User: The target is an HNHc domain containing protein.

Target sequence: MRKREKEYLSKVADIGCIICYRLGYAGTPAEIHHIRGLGLGMGVRNSHDNVIPLCPEHHRGTSAGYHGMGRKAWEKKHETTEQQLLEQVKEMLNDEEIESS

Starting binder: NRIIEELKREIISLMRPYEEKYGLDVDVLDSVLENILLYGEPESVYRQQRRYVRYFVKTSPFSPEDREYVLRELRKIFKKYKRRLQ

Folding the sequences together gives this model.
């Protein structure tokens, strides 16, 4: 993995679980989730930027996690989509880039 | 930290007038910002509070005019306290 890509993933994880934001918790320790809901399919080159931060419970948990429930049920439960969450993450990072410059 | 406490109070003071108009839950915002202050890592408290309050404003049902005003005032508040935290 390239240094630039590793640094981006670190910035994403630093935001904290993006689902926990919707529950009123900021900064929950997060793992990197590569989203699949963009319609790109297997085998299509995907941007390394198509990631969102999810805590273990919302990433892999059986009752509230993406991999535990599957995308469709997960998006219904949390009343959002992977694409909406990705856009939110990118906006948050862009806001910080502007503030830092 | 006294500076971070003042920051939170200014954020809440900015938001409180809009509570009734838009049905905002400013007490929840206050609680979230307080939890960041108490349990957040010290080097990231400012950044986490800025992230959350901007998220709160952008997902609240403000009119476009009021949202633009509030985001502009938030930038001024955070910039002021960023200098004081250096």
């Amino acid at each position: 993995m390239r240094k630039r890509e590793k640094e981006y993933l670190s910035k994403v994880a630093d935001i904290g679980c993006i689902i926990c934001y919707r529950l009123g918790y900021a900064g929950t320790p997060a793992e990197i989730h590569h989203i699949r809901g963009l319609g790109l399919g297997m085998g299509v080159r995907n941007s390394h930027d198509n990631v969102i931060p999810l805590c273990p419970e919302h990433h892999r948990g059986t009752s509230a996690g993406y991999h535990g429930m599957g995308r469709k049920a997960w998006e219904k439960k949390h009343e959002t989509t992977e694409q909406q969450l990705l856009e939110q993450v990118k906006e948050m990072l862009n806001d910080e880039e502007i503030e830092s410059s | 930290n006294r500076i971070i406490e003042e920051l939170k109070r200014e954020i809440i003071s900015l938001m409180r007038p809009y509570e009734e108009k838009y049905g905002l839950d400013v007490d929840v915002l206050d609680s979230v910002l307080e939890n960041i202050l108490l349990y957040g890592e010290p080097e990231s408290v400012y950044r986490q509070q800025r992230r959350y309050v901007r998220y709160f404003v952008k997902t609240s049902p403000f009119s476009p005019e009021d949202r633009e005003y509030v985001l502009r005032e938030l930038r001024k508040i955070f910039k002021k306290y960023k200098r004081r935290l250096q």

All structures and binding effects here are computed estimates, untested by experiment.

What do the binder edits R47K and R54E do together?

Model: They bring a large predicted loss. In the starting design, our reference, binder Arg47 and Arg54 on helix 3 form salt bridges with target Asp14 and Asp95, respectively. The mutant has no reliable bound structure. Lysine keeps its charge, whereas Glu54 would put an acid beside an acid, so repulsion is plausible, though the pair does not isolate either edit.

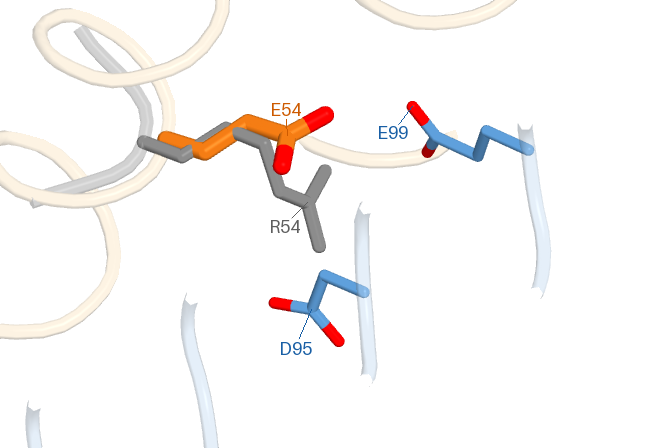
R54E near target Asp95 and Glu99, with the old side chain gray, the new one orange and target residues blue. Dashes in these pictures mark polar contacts in a single prediction; some don't hold up in repeat predictions, and the text doesn't count them.

User: What about R50A with R51N?

Model: The result is a predicted loss. On helix 3, binder Arg50 pairs with target Glu99. Binder Arg51 bridges to target Asp14 and Glu96, hydrogen-bonds to the Asp14 backbone and rests against Ile15. The mutant's placement is uncertain, but two short, neutral side chains probably suit this acidic surface less well.

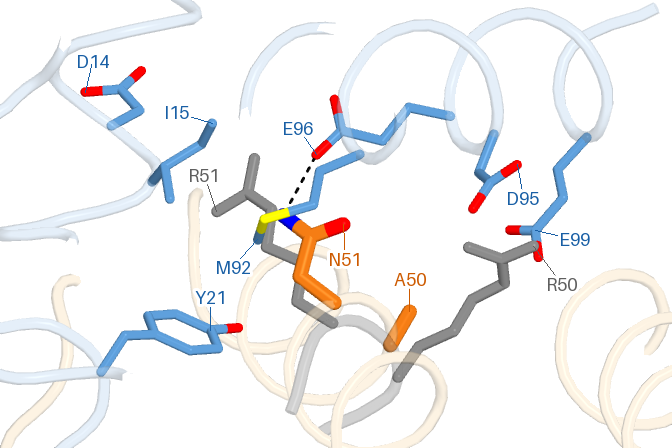
R51N and R50A with target Asp14, Ile15, Glu96 and Glu99.

User: How does V32Y plus K58F fare?

Model: It shows a large predicted loss. Binder Val32 on helix 2 sits against target Gly24, while binder Lys58 on helix 3 forms salt bridges with target Glu91 and Asp95. Tyrosine may crowd the target loop, and phenylalanine cannot pair with acids. With no dependable model of this complex, either could be responsible.

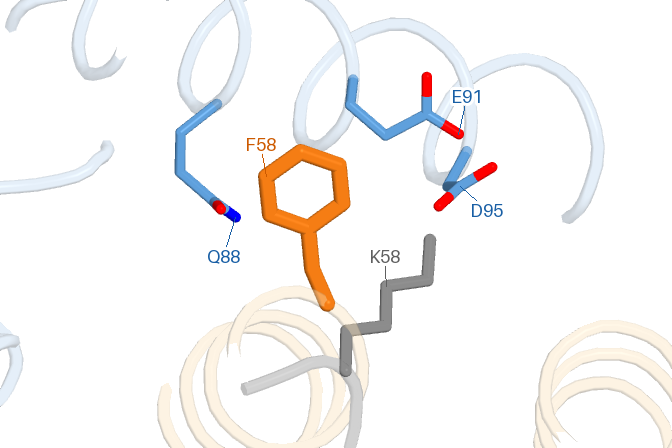
K58F with target Gln88, Glu91 and Asp95.

User: And Y46F?

Model: Predicted binding is essentially unchanged, so the reference stays. Binder Tyr46 on helix 3 only grazes target Glu99, and Phe46 makes no lasting contact, suggesting the hydroxyl matters little. Nearby, binder Arg54 takes over the Glu99 salt bridge from Arg50, which turns to target Glu96.

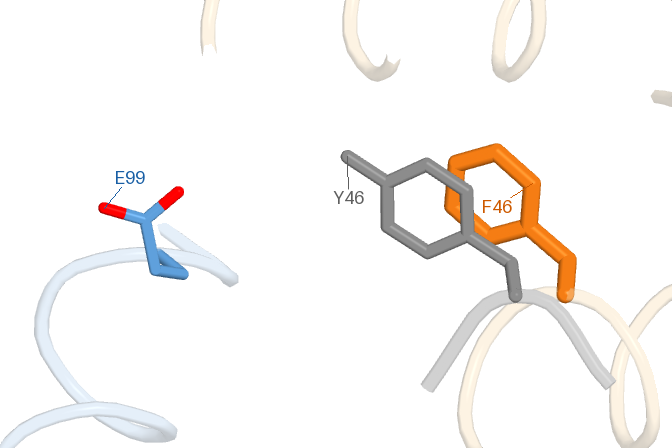
Y46F beside target Glu99.

User: What happens with Y55T?

Model: A loss is predicted. Binder Tyr55 on helix 3 lies against target Tyr21 and Gln88. The mutant cannot be placed with confidence, but threonine is probably too short to cover the surface that the aromatic ring does.

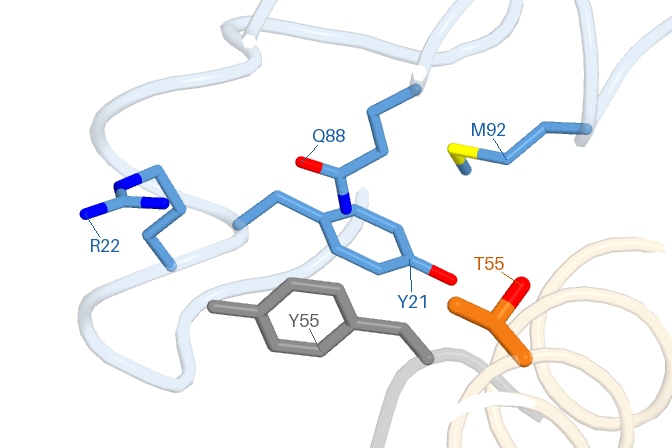
Y55T with target Tyr21, Arg22, Gln88 and Met92.

User: What about R47A with Q48D?

Model: The prediction is about level, and neither edit is kept. Binder Arg47 gives up its salt bridge to target Asp14, and binder Gln48 its faint contact with target Ala26 and Gly27. Neither replacement engages the target steadily. Binder Arg51 also loses its Asp14 bridge, so charge pairing with that acid appears dispensable in this mutant.

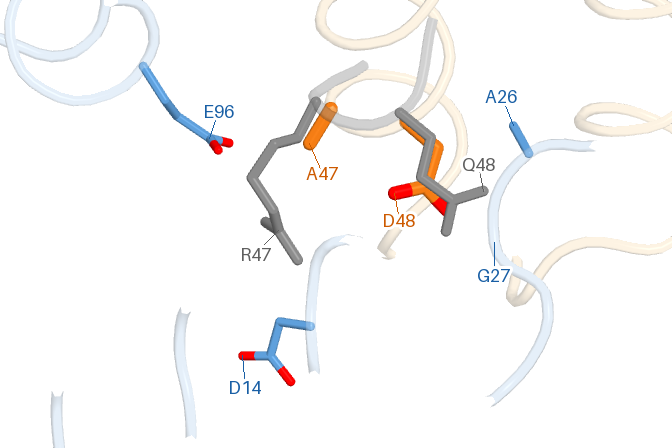
Q48D and R47A with target Asp14, Ala26, Gly27 and Glu96.

User: And V32H together with I36L?

Model: That pair gives a large predicted loss. Binder Val32 and Ile36 on helix 2 meet the target loop at Gly24 and Ala26. No convincing complex emerges for the mutant. Leucine preserves hydrophobic character, while the bulkier, more polar histidine may fit poorly against the loop, but this mutant alone cannot separate them.

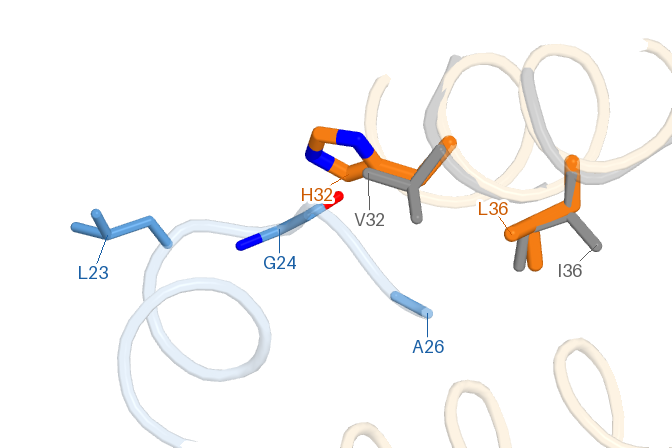
V32H and I36L with target Leu23, Gly24 and Ala26.

User: How about R51N with K82H?

Model: The predicted loss is large. Binder Lys82 on helix 4 only brushes target Glu99, whereas binder Arg51 holds target Asp14, Ile15 and Glu96. Asparagine lacks arginine's reach and charge, making it the likelier cause, although it is not tested alone and the new contacts are unresolved.

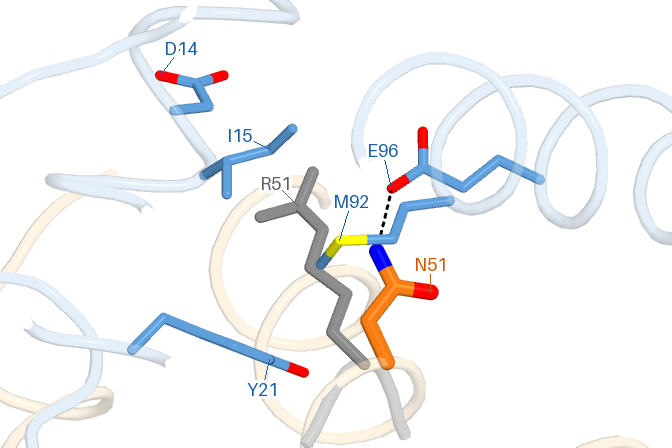
R51N with target Asp14, Ile15, Tyr21, Met92 and Glu96.

User: What do I36V and Y55N do?

Model: Together they cause a large predicted loss. Both shrink a packing side chain: binder Ile36 against target Ala26, and binder Tyr55 against target Tyr21 and Gln88. The mutant has no trustworthy placement, but it plausibly buries less nonpolar surface at both sites.

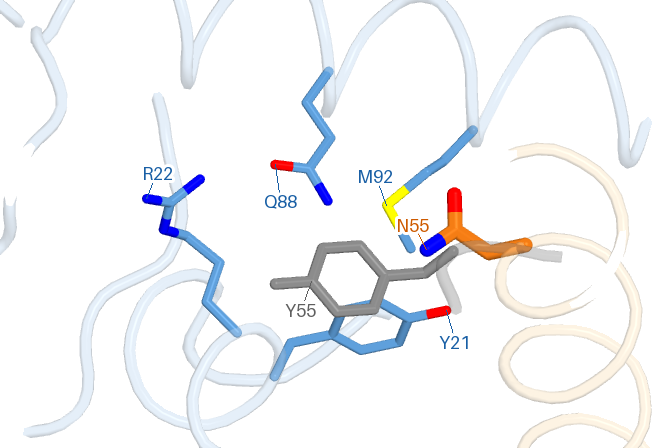
Y55N with target Tyr21, Arg22, Gln88 and Met92.

User: And I36L alone?

Model: There is no appreciable predicted change, so the reference stands. Binder Leu36 rests on target Ala26 as isoleucine does, and either hydrophobic shape seems acceptable. This points to V32H, alone or in combination, as the trouble in the earlier pair.

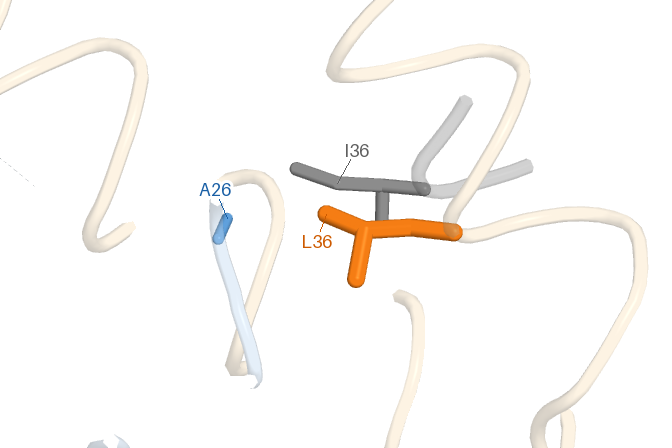
I36L beside target Ala26.

User: What does R51Y do?

Model: It leads to a predicted loss. Tyrosine offers a ring for packing but cannot reproduce binder Arg51's salt bridges to target Asp14 and Glu96. That explanation is an inference, since the mutant's binding geometry is unclear.

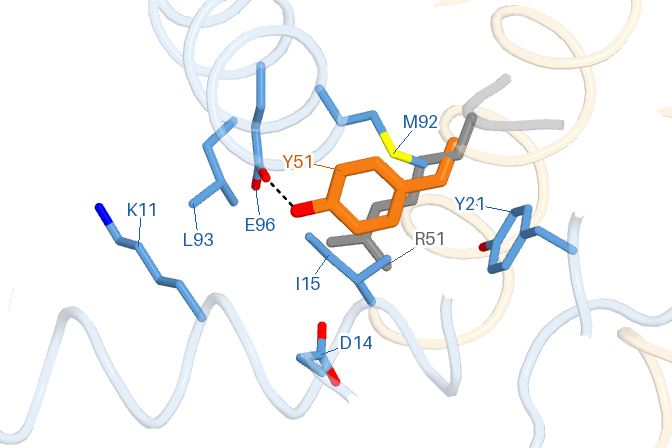
R51Y with target Asp14, Ile15, Met92 and Glu96.

User: And R51D?

Model: Here the predicted loss is large, with no reliable bound arrangement. Aspartate shortens the binder side chain and reverses its charge between target Asp14 and Glu96, probably turning attraction into repulsion.

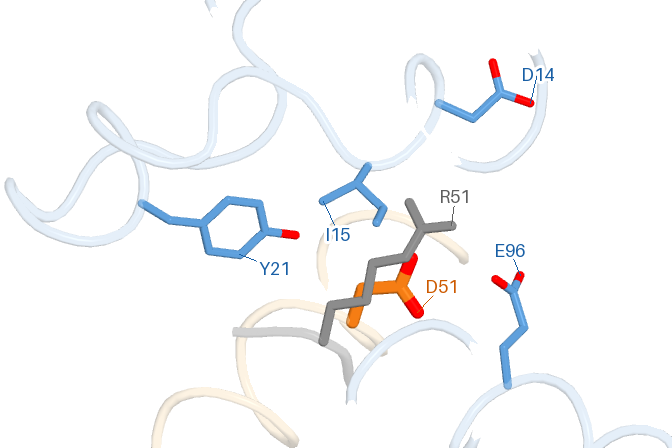
R51D with target Asp14, Ile15, Tyr21 and Glu96.

User: How does N35H fare?

Model: It yields a large predicted gain and becomes the reference. Neither asparagine nor histidine at this helix 2 position touches the target steadily. Elsewhere, binder Arg54 gains packing and a salt bridge with target Glu99, binder Arg50 loses its bridge to that residue, and binder Lys58 stops packing against target Glu91. Similar shifts accompany the neutral Y46F, so the contacts do not explain the gain.

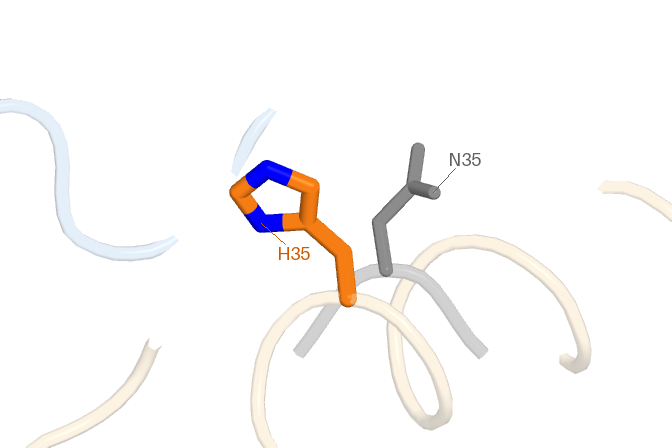
N35H, with no target residue near enough to be drawn.

User: What about R75L on this reference?

Model: A large loss is predicted. Binder Arg75 on helix 4 forms a salt bridge with target Glu99. Leucine still touches that glutamate but cannot balance its charge. Binder Arg50 regains its Glu99 bridge, apparently without compensating, while binder Arg51 and Tyr55 both lose contact with target Met92. The cost may therefore extend beyond the missing charge.

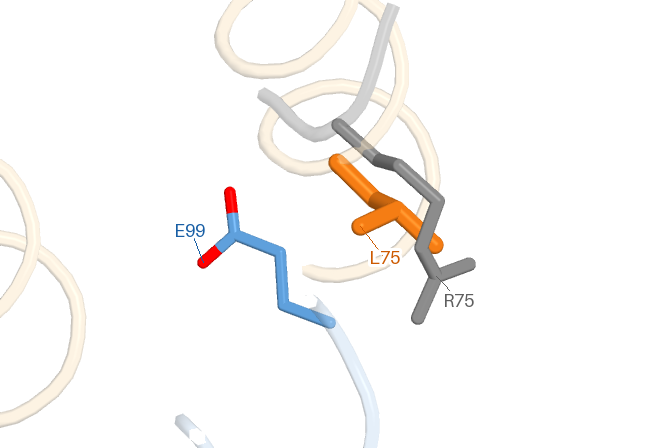
R75L beside target Glu99.

User: And I36L with L37A?

Model: This is a large predicted gain, and both edits join N35H in the reference. Binder Leu36 keeps the contact with target Ala26, while its helix 2 neighbor at position 37 has no stable target contact as leucine or alanine. I36L alone is neutral in the starting design, which hints at a role for L37A or the combination. The contacts leave the reason open.

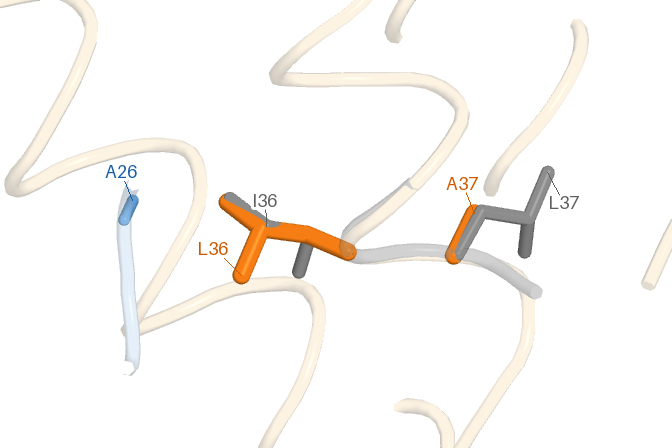
I36L and L37A with target Ala26.

User: What does R51Y do in this background?

Model: It produces a large predicted loss. Binder Tyr51 lies against target Asp14, Ile15, Met92, Leu93 and Glu96, and hydrogen-bonds to Glu96 and the Lys11 backbone. However, arginine's salt bridges and its contact with target Tyr21 vanish, and binder Tyr55 loses target Gln88 and Met92. Extensive neutral contacts seem a poor trade for charge pairing and the neighboring packing.

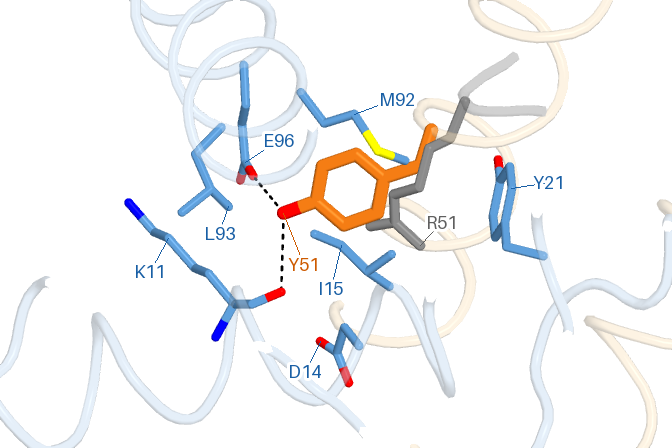
R51Y with target Lys11, Asp14, Ile15, Met92, Leu93 and Glu96.

User: How about V32T plus Y55R?

Model: The pair comes out as a large predicted loss. Binder Val32 only skims target Gly24 and Ala26 in this reference, while binder Tyr55 nestles against target Tyr21, Gln88 and Met92. A flexible, charged arginine may suit that patch less than a ring does, but the mutant's placement is uncertain and Thr32 could contribute.

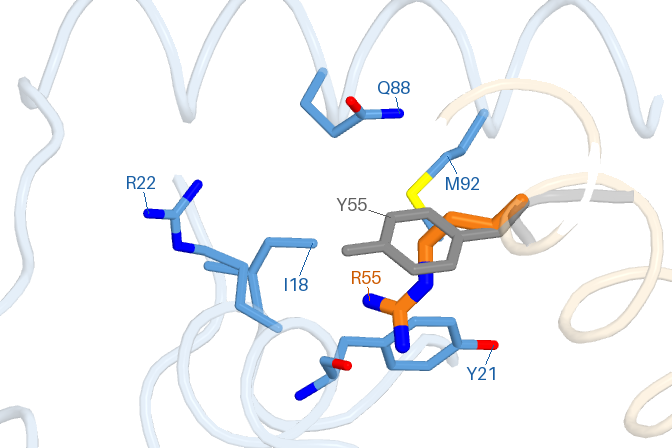
Y55R overlaid on the reference's pose, with target Ile18, Tyr21, Arg22, Gln88 and Met92.

User: And R51K?

Model: The prediction is a large loss, with no well-defined complex. Lysine keeps the positive charge, so charge alone seems insufficient. Binder Arg51's longer reach and flat guanidinium group probably let it link target Asp14 and Glu96 while lying against Ile15, Tyr21 and Met92.

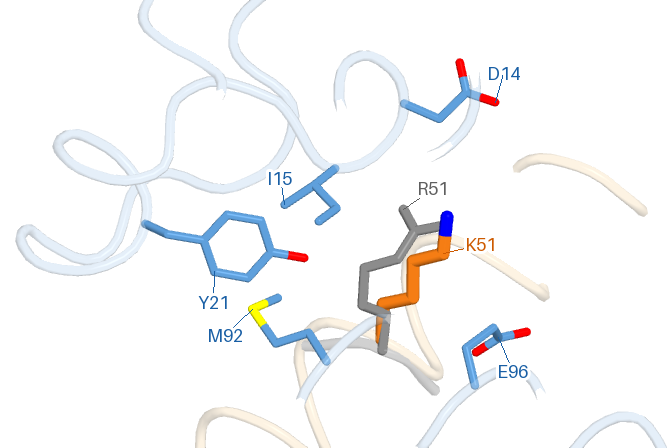
R51K with target Asp14, Ile15, Tyr21, Met92 and Glu96.

User: What happens with Y52K?

Model: It carries a large predicted loss. Like Tyr52, binder Lys52 on helix 3 contacts target Tyr21 and Ala26, and it adds a hydrogen bond to the target's Gly24 backbone. Yet binder Arg51 loses target Tyr21, and binder Tyr55 loses target Met92. The ring may support the surrounding packing in a way a slender chain cannot.

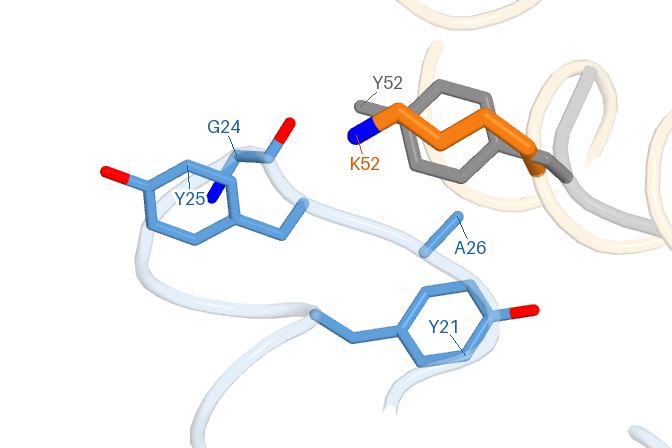
Y52K with target Tyr21, Gly24, Tyr25 and Ala26.

User: Which design is best overall?

Model: The reference carrying N35H, I36L and L37A, which has a confidently modeled interface and a large predicted gain over the start.

Final binder: NRIIEELKREIISLMRPYEEKYGLDVDVLDSVLEHLALYGEPESVYRQQRRYVRYFVKTSPFSPEDREYVLRELRKIFKKYKRRLQ

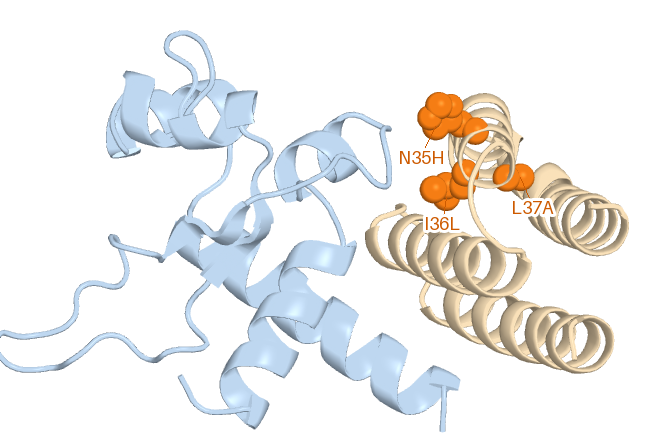
The final complex, with the target pale blue, the binder pale orange and side chains that differ from the start as orange spheres.

User: What does this target want from a binder?

Model: The predictions favor positive side chains facing the target's acids, alongside aromatic packing, mostly from helix 3. Binder Arg51 is central, combining salt bridges to target Asp14 and Glu96 with nonpolar contacts, and no replacement tried matches it. Binder Tyr52 and Tyr55 both meet target Tyr21, with the former also reaching Ala26 and the latter Gln88 and Met92.

Binder Arg50, Arg54, Lys58 and Arg75 line the target's acidic stretch of Glu91, Asp95 and Glu99, though only Arg75 is tested alone. On helix 2, the predictions favor leucine or isoleucine at position 36 against target Ala26 and, less certainly, valine at 32. They also favor binder His35 and the Leu36 and Ala37 pair, for reasons the contacts do not reveal.

They argue against placing acids opposite the target's acids, removing Arg75's charge, trading the interface tyrosines for small or charged residues, and treating lysine as a substitute for Arg51.